# Designing a minibinder against a bacterial protein-tyrosine-phosphatase

A tryptophan in a surface loop is the most distinctive residue of this site on a bacterial protein-tyrosine-phosphatase. Around it lie two loop tyrosines, several charged residues and a helix bearing two methionines. All structures and outcomes here come from prediction, and none is measured.

Target: MKSFLFVCLGNICRSPTAEAVFKFQAKQAGYDFKVSSAGTGAWHEGEPPDERSIKAGMKRGYDFQGQISRKISQKDFLEYDYILAMDKSNYQDLIMMCPEYLVPKISLFLNFSTGSRLDEVPDPYYGGKDGFNDVLDLIEQASEGLILSLN

Starting binder, 72 residues: RLPTLEEFFEEYRKRFDRFLDSEIQEFKDLVDSGMMSPKSEEAFLERFERHVKDFMKDFEYRRERLLERLKQ

A model of the two together, with the target as the first chain:
């Protein structure tokens, strides 16, 4: 059974959304994967996803129930087959803490997108309300591409 | 509902404590694993400084939203 970890800074906006979207799309494609998310920063640990992310995702039918922010740990690099960074800053943070032989598990999430000109999922936390829908669009596309790559 | 000013500061005290505890633990883990060198120490401090800025950006964003609600 393949396992996937989505990683952003706070684990309240981007990576919880990627977790919810990927769980849904993988199930629709007939897969039963282990899926989680985590943050490179710890200050939101113990908190649920940002209400704006939940609102935008639930409008599209995605489920965020039970998600709680957590900081990525050394055990995660062993436990997960795919570690998917939302942006280049997340990627660099992961590379710094990851044992060298496990680094190949880490990639930018949008590398799996077939149609996006962007290679990073922008952080919507400080932006206006439209940013959460834009992030959702990018995540859906990359998630679909990731699932197709597994066939 | 709006938090009191005390609740707001206490929220951010807890967030900062979690941040510092996490950084201290990560540093210890890198030392224990033999991954710490003068170059990796410099990189760790540079990342720490970037994350302090990220934390402060979070705080300032929430502070401004609180001020906006108080003016209404």

The binder presents two helices to the site. Each trial makes replacements in the working design, the best binder so far, and is compared with it.

## Trial 1: F44V+D58T

The binder bearing F44V+D58T is predicted to fall far short of the working design. Both positions lie in helix 2. Valine barely reaches target M96, where F44 packs. T58 still touches target Y125 and Y126 and adds contact with W43, but lacks the aspartate's hydrogen bonds to target H44 and Y125. A carboxylate may suit that cluster of donors better, though the paired edits prevent a firm assignment.

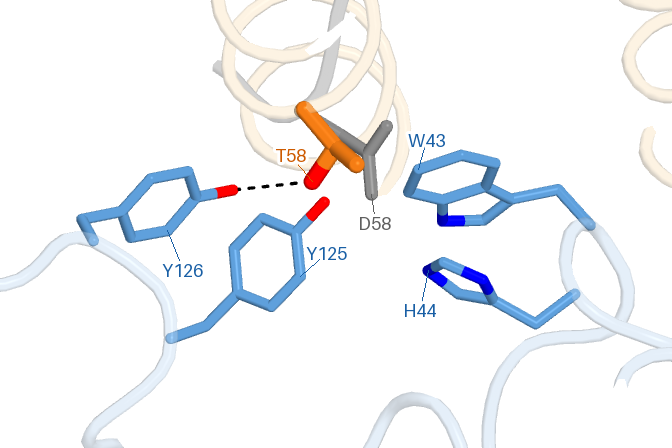
D58T beside target W43, H44, Y125 and Y126, with the old side chain gray, the new one orange and target residues blue. Each close-up shows one of several predicted models, with close polar atoms joined by dashes; the text follows the consensus of the predictions, so the two can differ.

## Trial 2: R15M+R50F

R15M+R50F produces much weaker predicted binding. In helix 1, methionine preserves packing on target W43 but loses the salt bridge to target E47. In helix 2, phenylalanine gives up a hydrogen bond to target S89 and a salt bridge to target D93. Two acidic groups lose positive partners, a plausible cost.

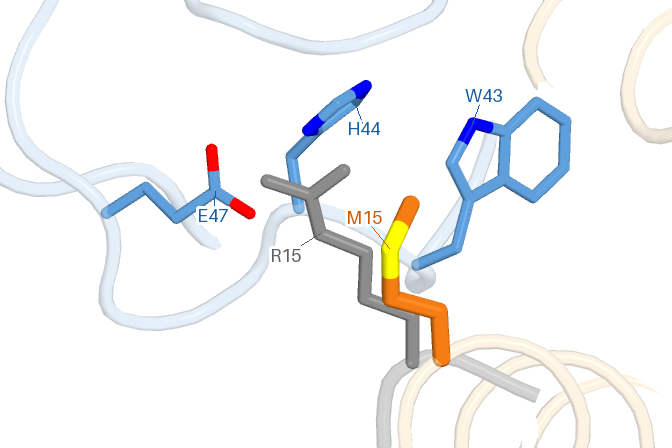
R15M with target W43, H44 and E47.

## Trial 3: E26T+R47G

For E26T+R47G, the computed effect is unfavorable. T26 in helix 1 still rests on target M97 but cannot form glutamate's salt bridge with target K71. G47 has no side chain to cover target D93 and M96 as arginine does. Glycine also tends to destabilize helices, so either replacement could contribute.

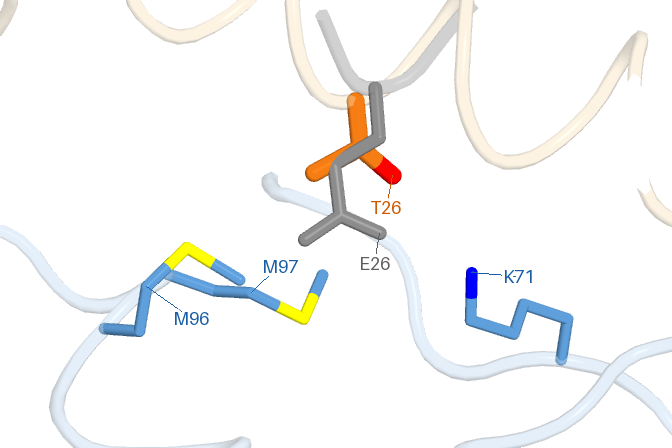
E26T with target K71, M96 and M97.

## Trial 4: L30R+Y61V

If L30R+Y61V is tested, it should come out far behind the working design. Originally, L30 in helix 1 grazes target M96, while Y61 in helix 2 hydrogen-bonds to target R52 and packs against Y125 and Y126. The variant has no reliably predicted placement, so its contacts cannot be read. Losing the ring and adding a charge near methionine are both possible causes.

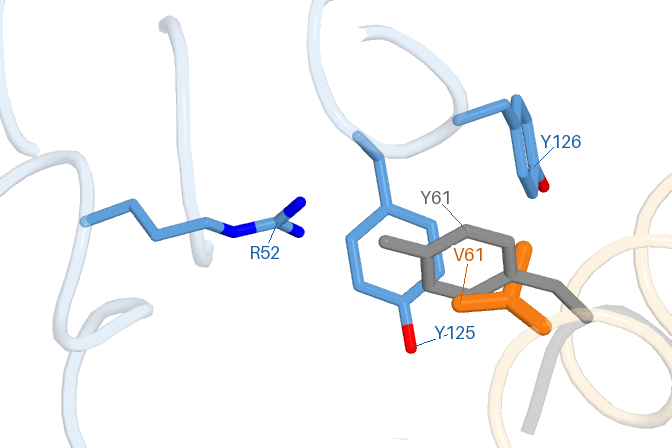
Y61V with target R52, Y125 and Y126.

## Trial 5: F44N+Y61W

The binder bearing F44N+Y61W is predicted to perform about like the working design. W61 packs on both target tyrosines without the hydrogen bond to target R52, suggesting that the ring matters more than that bond. N44 largely leaves target M96. Unless tryptophan compensates, F44's packing is dispensable, which casts more suspicion on D58T in trial 1.

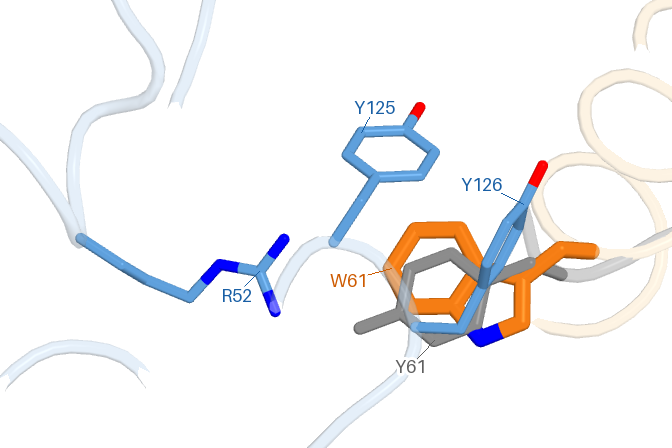
Y61W with target R52, Y125 and Y126.

## Trial 6: Y61F+R62N

Y61F+R62N leaves predicted binding essentially unaltered. F61 retains packing on target Y126 but loses contact with target R52 and Y125. Next along helix 2, N62 hydrogen-bonds to target Y125, which arginine only brushes. Again, an aromatic ring at binder position 61 appears adequate without a hydroxyl.

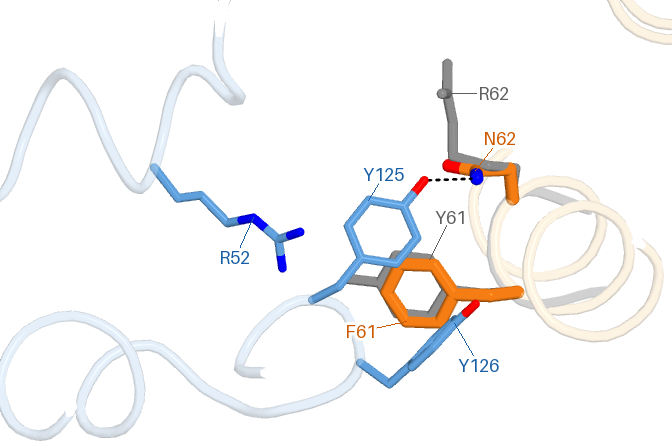
Y61F and R62N with target R52, Y125 and Y126.

## Trial 7: R18K+D54E

The modelled effect of R18K+D54E is favorable. In helix 1, R18 bonds to the backbone of target W43 and pairs with target E47; K18 instead hydrogen-bonds to the backbone of target E45. In helix 2, the longer E54 packs on target L9 and W43 as aspartate does. Binder D58 also gains a hydrogen bond to target W43. The fit around this loop may improve, although neither replacement can be credited alone. Both enter the working design.

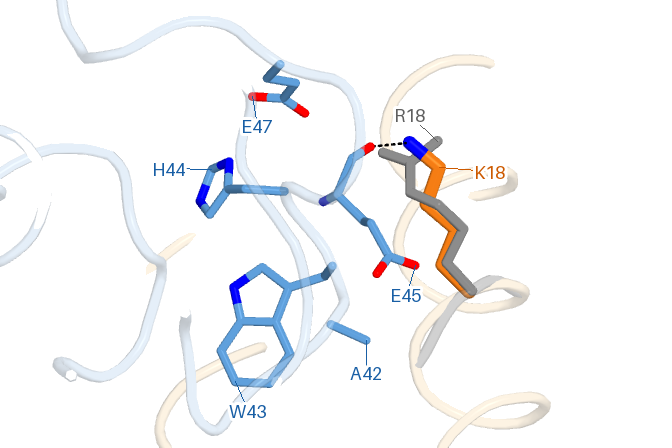
R18K with target A42, W43, H44, E45 and E47.

## Trial 8: R50Q+E54D

R50Q+E54D should come out roughly level with the working design. Q50 abandons arginine's bonds to target S89 and D93. D54 keeps the packing on target L9 and W43, while binder D58 loses its bond to that tryptophan. Either acid seems acceptable at position 54. R50's bonds also look expendable, pointing toward R15M or the introduced phenylalanine as the difficulty in trial 2.

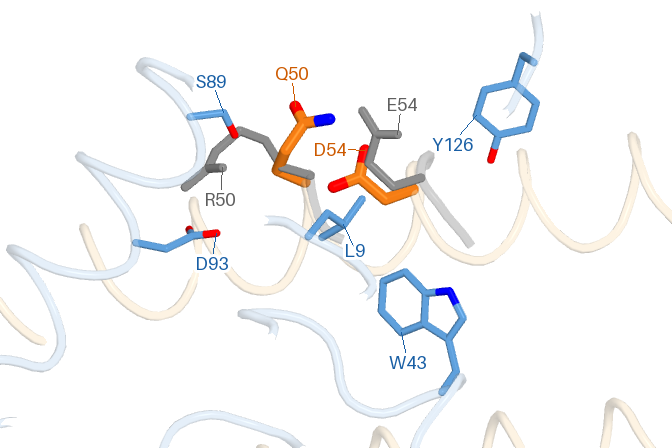
E54D and R50Q with target L9, W43, S89, D93 and Y126.

## Trial 9: R15H+F44A

The binder bearing R15H+F44A is expected to underperform the working design by a wide margin. H15 packs on target W43 and hydrogen-bonds to its backbone, but a hydrogen bond replaces the salt bridge to target E47. A44 scarcely touches target M96, and binder contacts with target K71, M97 and P99 recede. Since asparagine is tolerated at position 44, losing arginine's charge is a reasonable suspect, as histidine is mostly neutral.

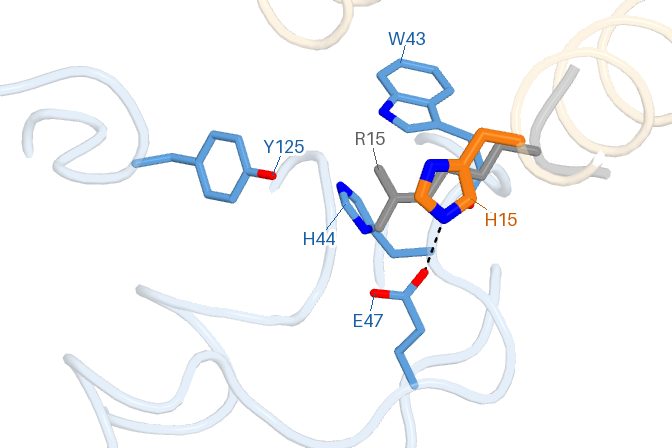
R15H with target W43, H44, E47 and Y125.

## Trial 10: L30Y+K57Y

What L30Y+K57Y produces in the model is much weaker binding. L30 lightly touches target Q74, M96 and M97, whereas Y30 grazes only M96. Y57 in helix 2 packs on target Y126, as lysine does. Elsewhere, binder S22 loses its bond to target K71, M35 leaves target P99, and D58 loses its bond to target W43. The added bulk may shift the binder, but the local contacts explain little.

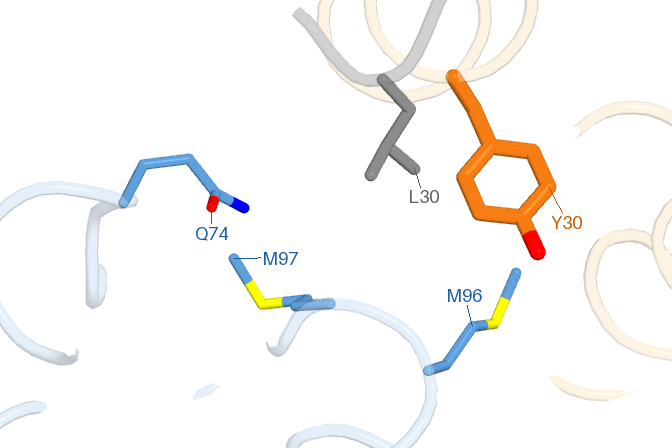
L30Y with target Q74, M96 and M97.

## Trial 11: F19V+R47Q

F19V+R47Q is computed to be strongly unfavorable. Q47 preserves packing on target D93 and M96 and removes a positive charge near target K71. V19 in helix 1 still touches target W43, but offers less surface than phenylalanine. Binder D58 loses its bonds to target W43 and H44, and Y61 its bond to target R52. The large ring at position 19 may help seat the tryptophan loop.

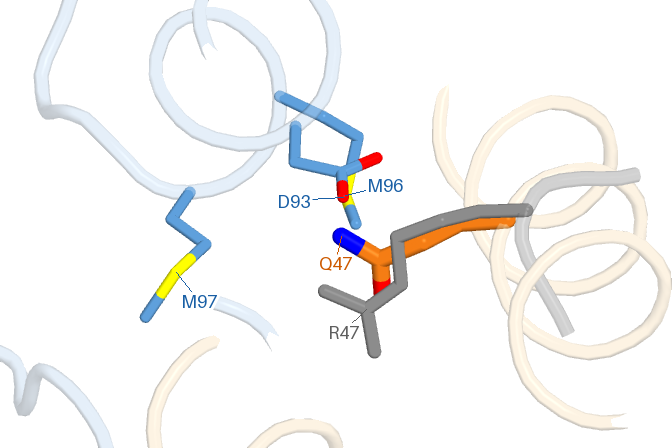
R47Q with target D93, M96 and M97.

## Trial 12: R47H+K57H

If tested, R47H+K57H should finish about even with the working design. H47 stays on target M96 and hydrogen-bonds to target D93, without arginine's like-charge approach to target K71. H57 takes over lysine's packing on target Y126. Neither position seems to require a full positive charge when these contacts survive.

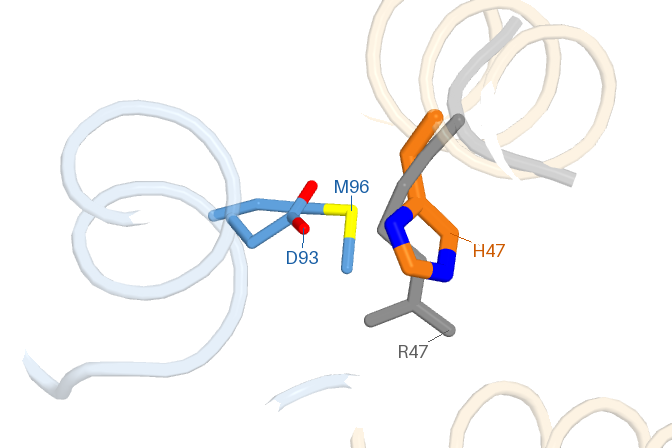
R47H with target D93 and M96.

## Trial 13: S40R+K57R

The binder bearing S40R+K57R is predicted to outperform the working design. S40 in helix 2 makes no lasting target contact. Arginine reaches across to pack on target M96 and hydrogen-bond to the backbones of M96 and C98. Carbonyls at the end of a helix are natural partners for its guanidinium group. R57 maintains packing on target Y126, binder A43 gains contact with target M96, and R62 bonds to target Y125. R40 offers the more visible explanation, but is not tested alone. Both replacements are carried forward.

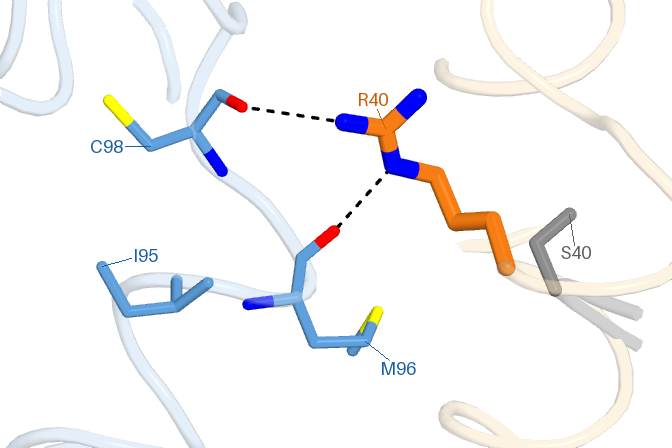
S40R with target I95, M96 and C98.

## Trial 14: R15W+F19M

R15W+F19M yields far weaker predicted binding. Both new side chains pack on target W43, as their predecessors do, and W15 bonds to its backbone. However, the salt bridge to target E47 becomes a hydrogen bond, and binder D58 loses its bonds to target W43 and H44. That same loss accompanies F19V, so simply touching the tryptophan appears insufficient.

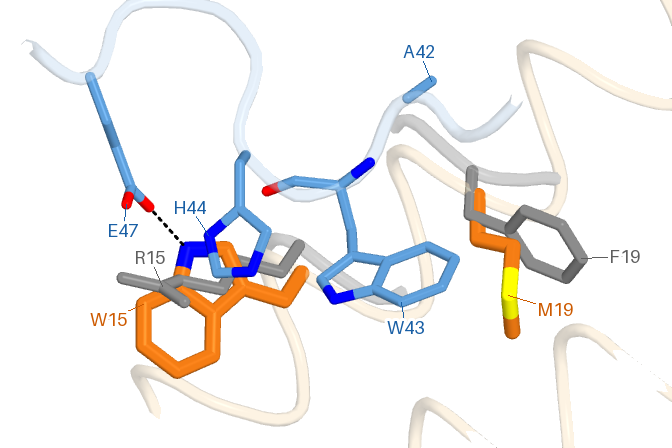
R15W and F19M with target A42, W43, H44 and E47.

## Trial 15: H51D+E54Q

The predicted effect of H51D+E54Q is sharply unfavorable. H51 in helix 2 packs on target L9, T40 and W43 and hydrogen-bonds to target D93. Aspartate retains only the W43 contact and puts a negative charge where the former partner is itself acidic. Q54 keeps target W43 but loses L9, while binder F44 and R47 leave target M96. Poorer filling and charge repulsion may both contribute.

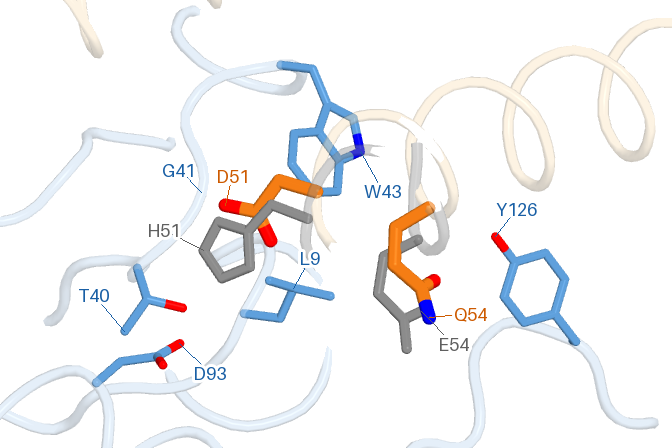
H51D and E54Q with target L9, T40, G41, W43, D93 and Y126.

## Trial 16: R40Q+R57D

R40Q+R57D should land well behind the working design. The shorter Q40 holds none of arginine's contacts with target M96 and C98, and D57 hardly reaches target Y126. Binder A43 also leaves target M96, and D58 loses its bond to target W43. Reach probably matters at both positions, although their contributions remain inseparable.

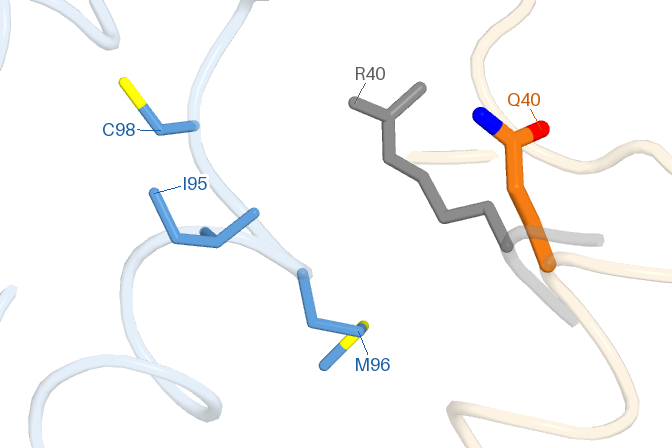
R40Q with target I95, M96 and C98.

## What the target wants from a binder

The best design comes from trial 13 and carries R18K+S40R+D54E+K57R. It has a confidently modelled interface and is predicted to bind far better than the starting binder.

Final binder: RLPTLEEFFEEYRKRFDKFLDSEIQEFKDLVDSGMMSPKREEAFLERFERHVKEFMRDFEYRRERLLERLKQ

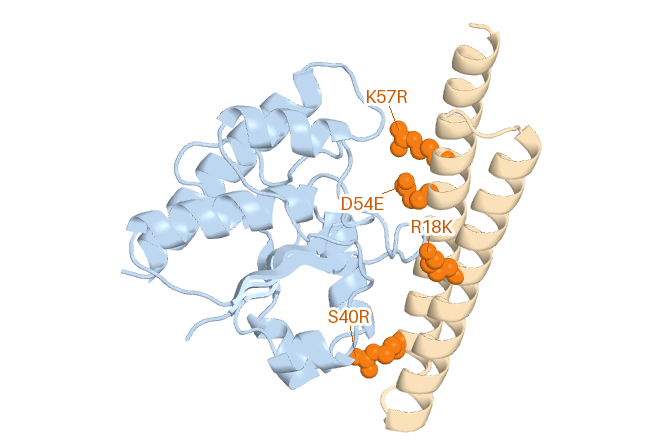
The final complex, with the target pale blue, the binder pale orange and side chains that differ from the start as orange spheres.

Because every replacement is tried in a pair, preferences at single positions are inferences. The predictions favor surrounding target W43 with binder R15, F19, H51, F55 and an acid at position 54. Arginine at 15 combines packing with a salt bridge to target E47, phenylalanine at 19 supplies a broad ring, and histidine at 51 links the tryptophan to target D93. Binder K18 adds a backbone bond at target E45.

On one flank, the predictions favor aspartate at binder position 58 for hydrogen bonding, an aromatic ring at 61, and arginine at 57 against target Y126. On the other, they favor arginine at binder position 40 reaching the backbone of target M96 and C98, with E26 paired to target K71. Binder positions 44, 47, 50 and 62 accept some polar alternatives.

The predictions argue against removing the charge at binder position 15, replacing the ring at 19, or putting valine at 61, threonine at 58, glycine at 47, aspartate at 51 or 57, or a larger residue at 30.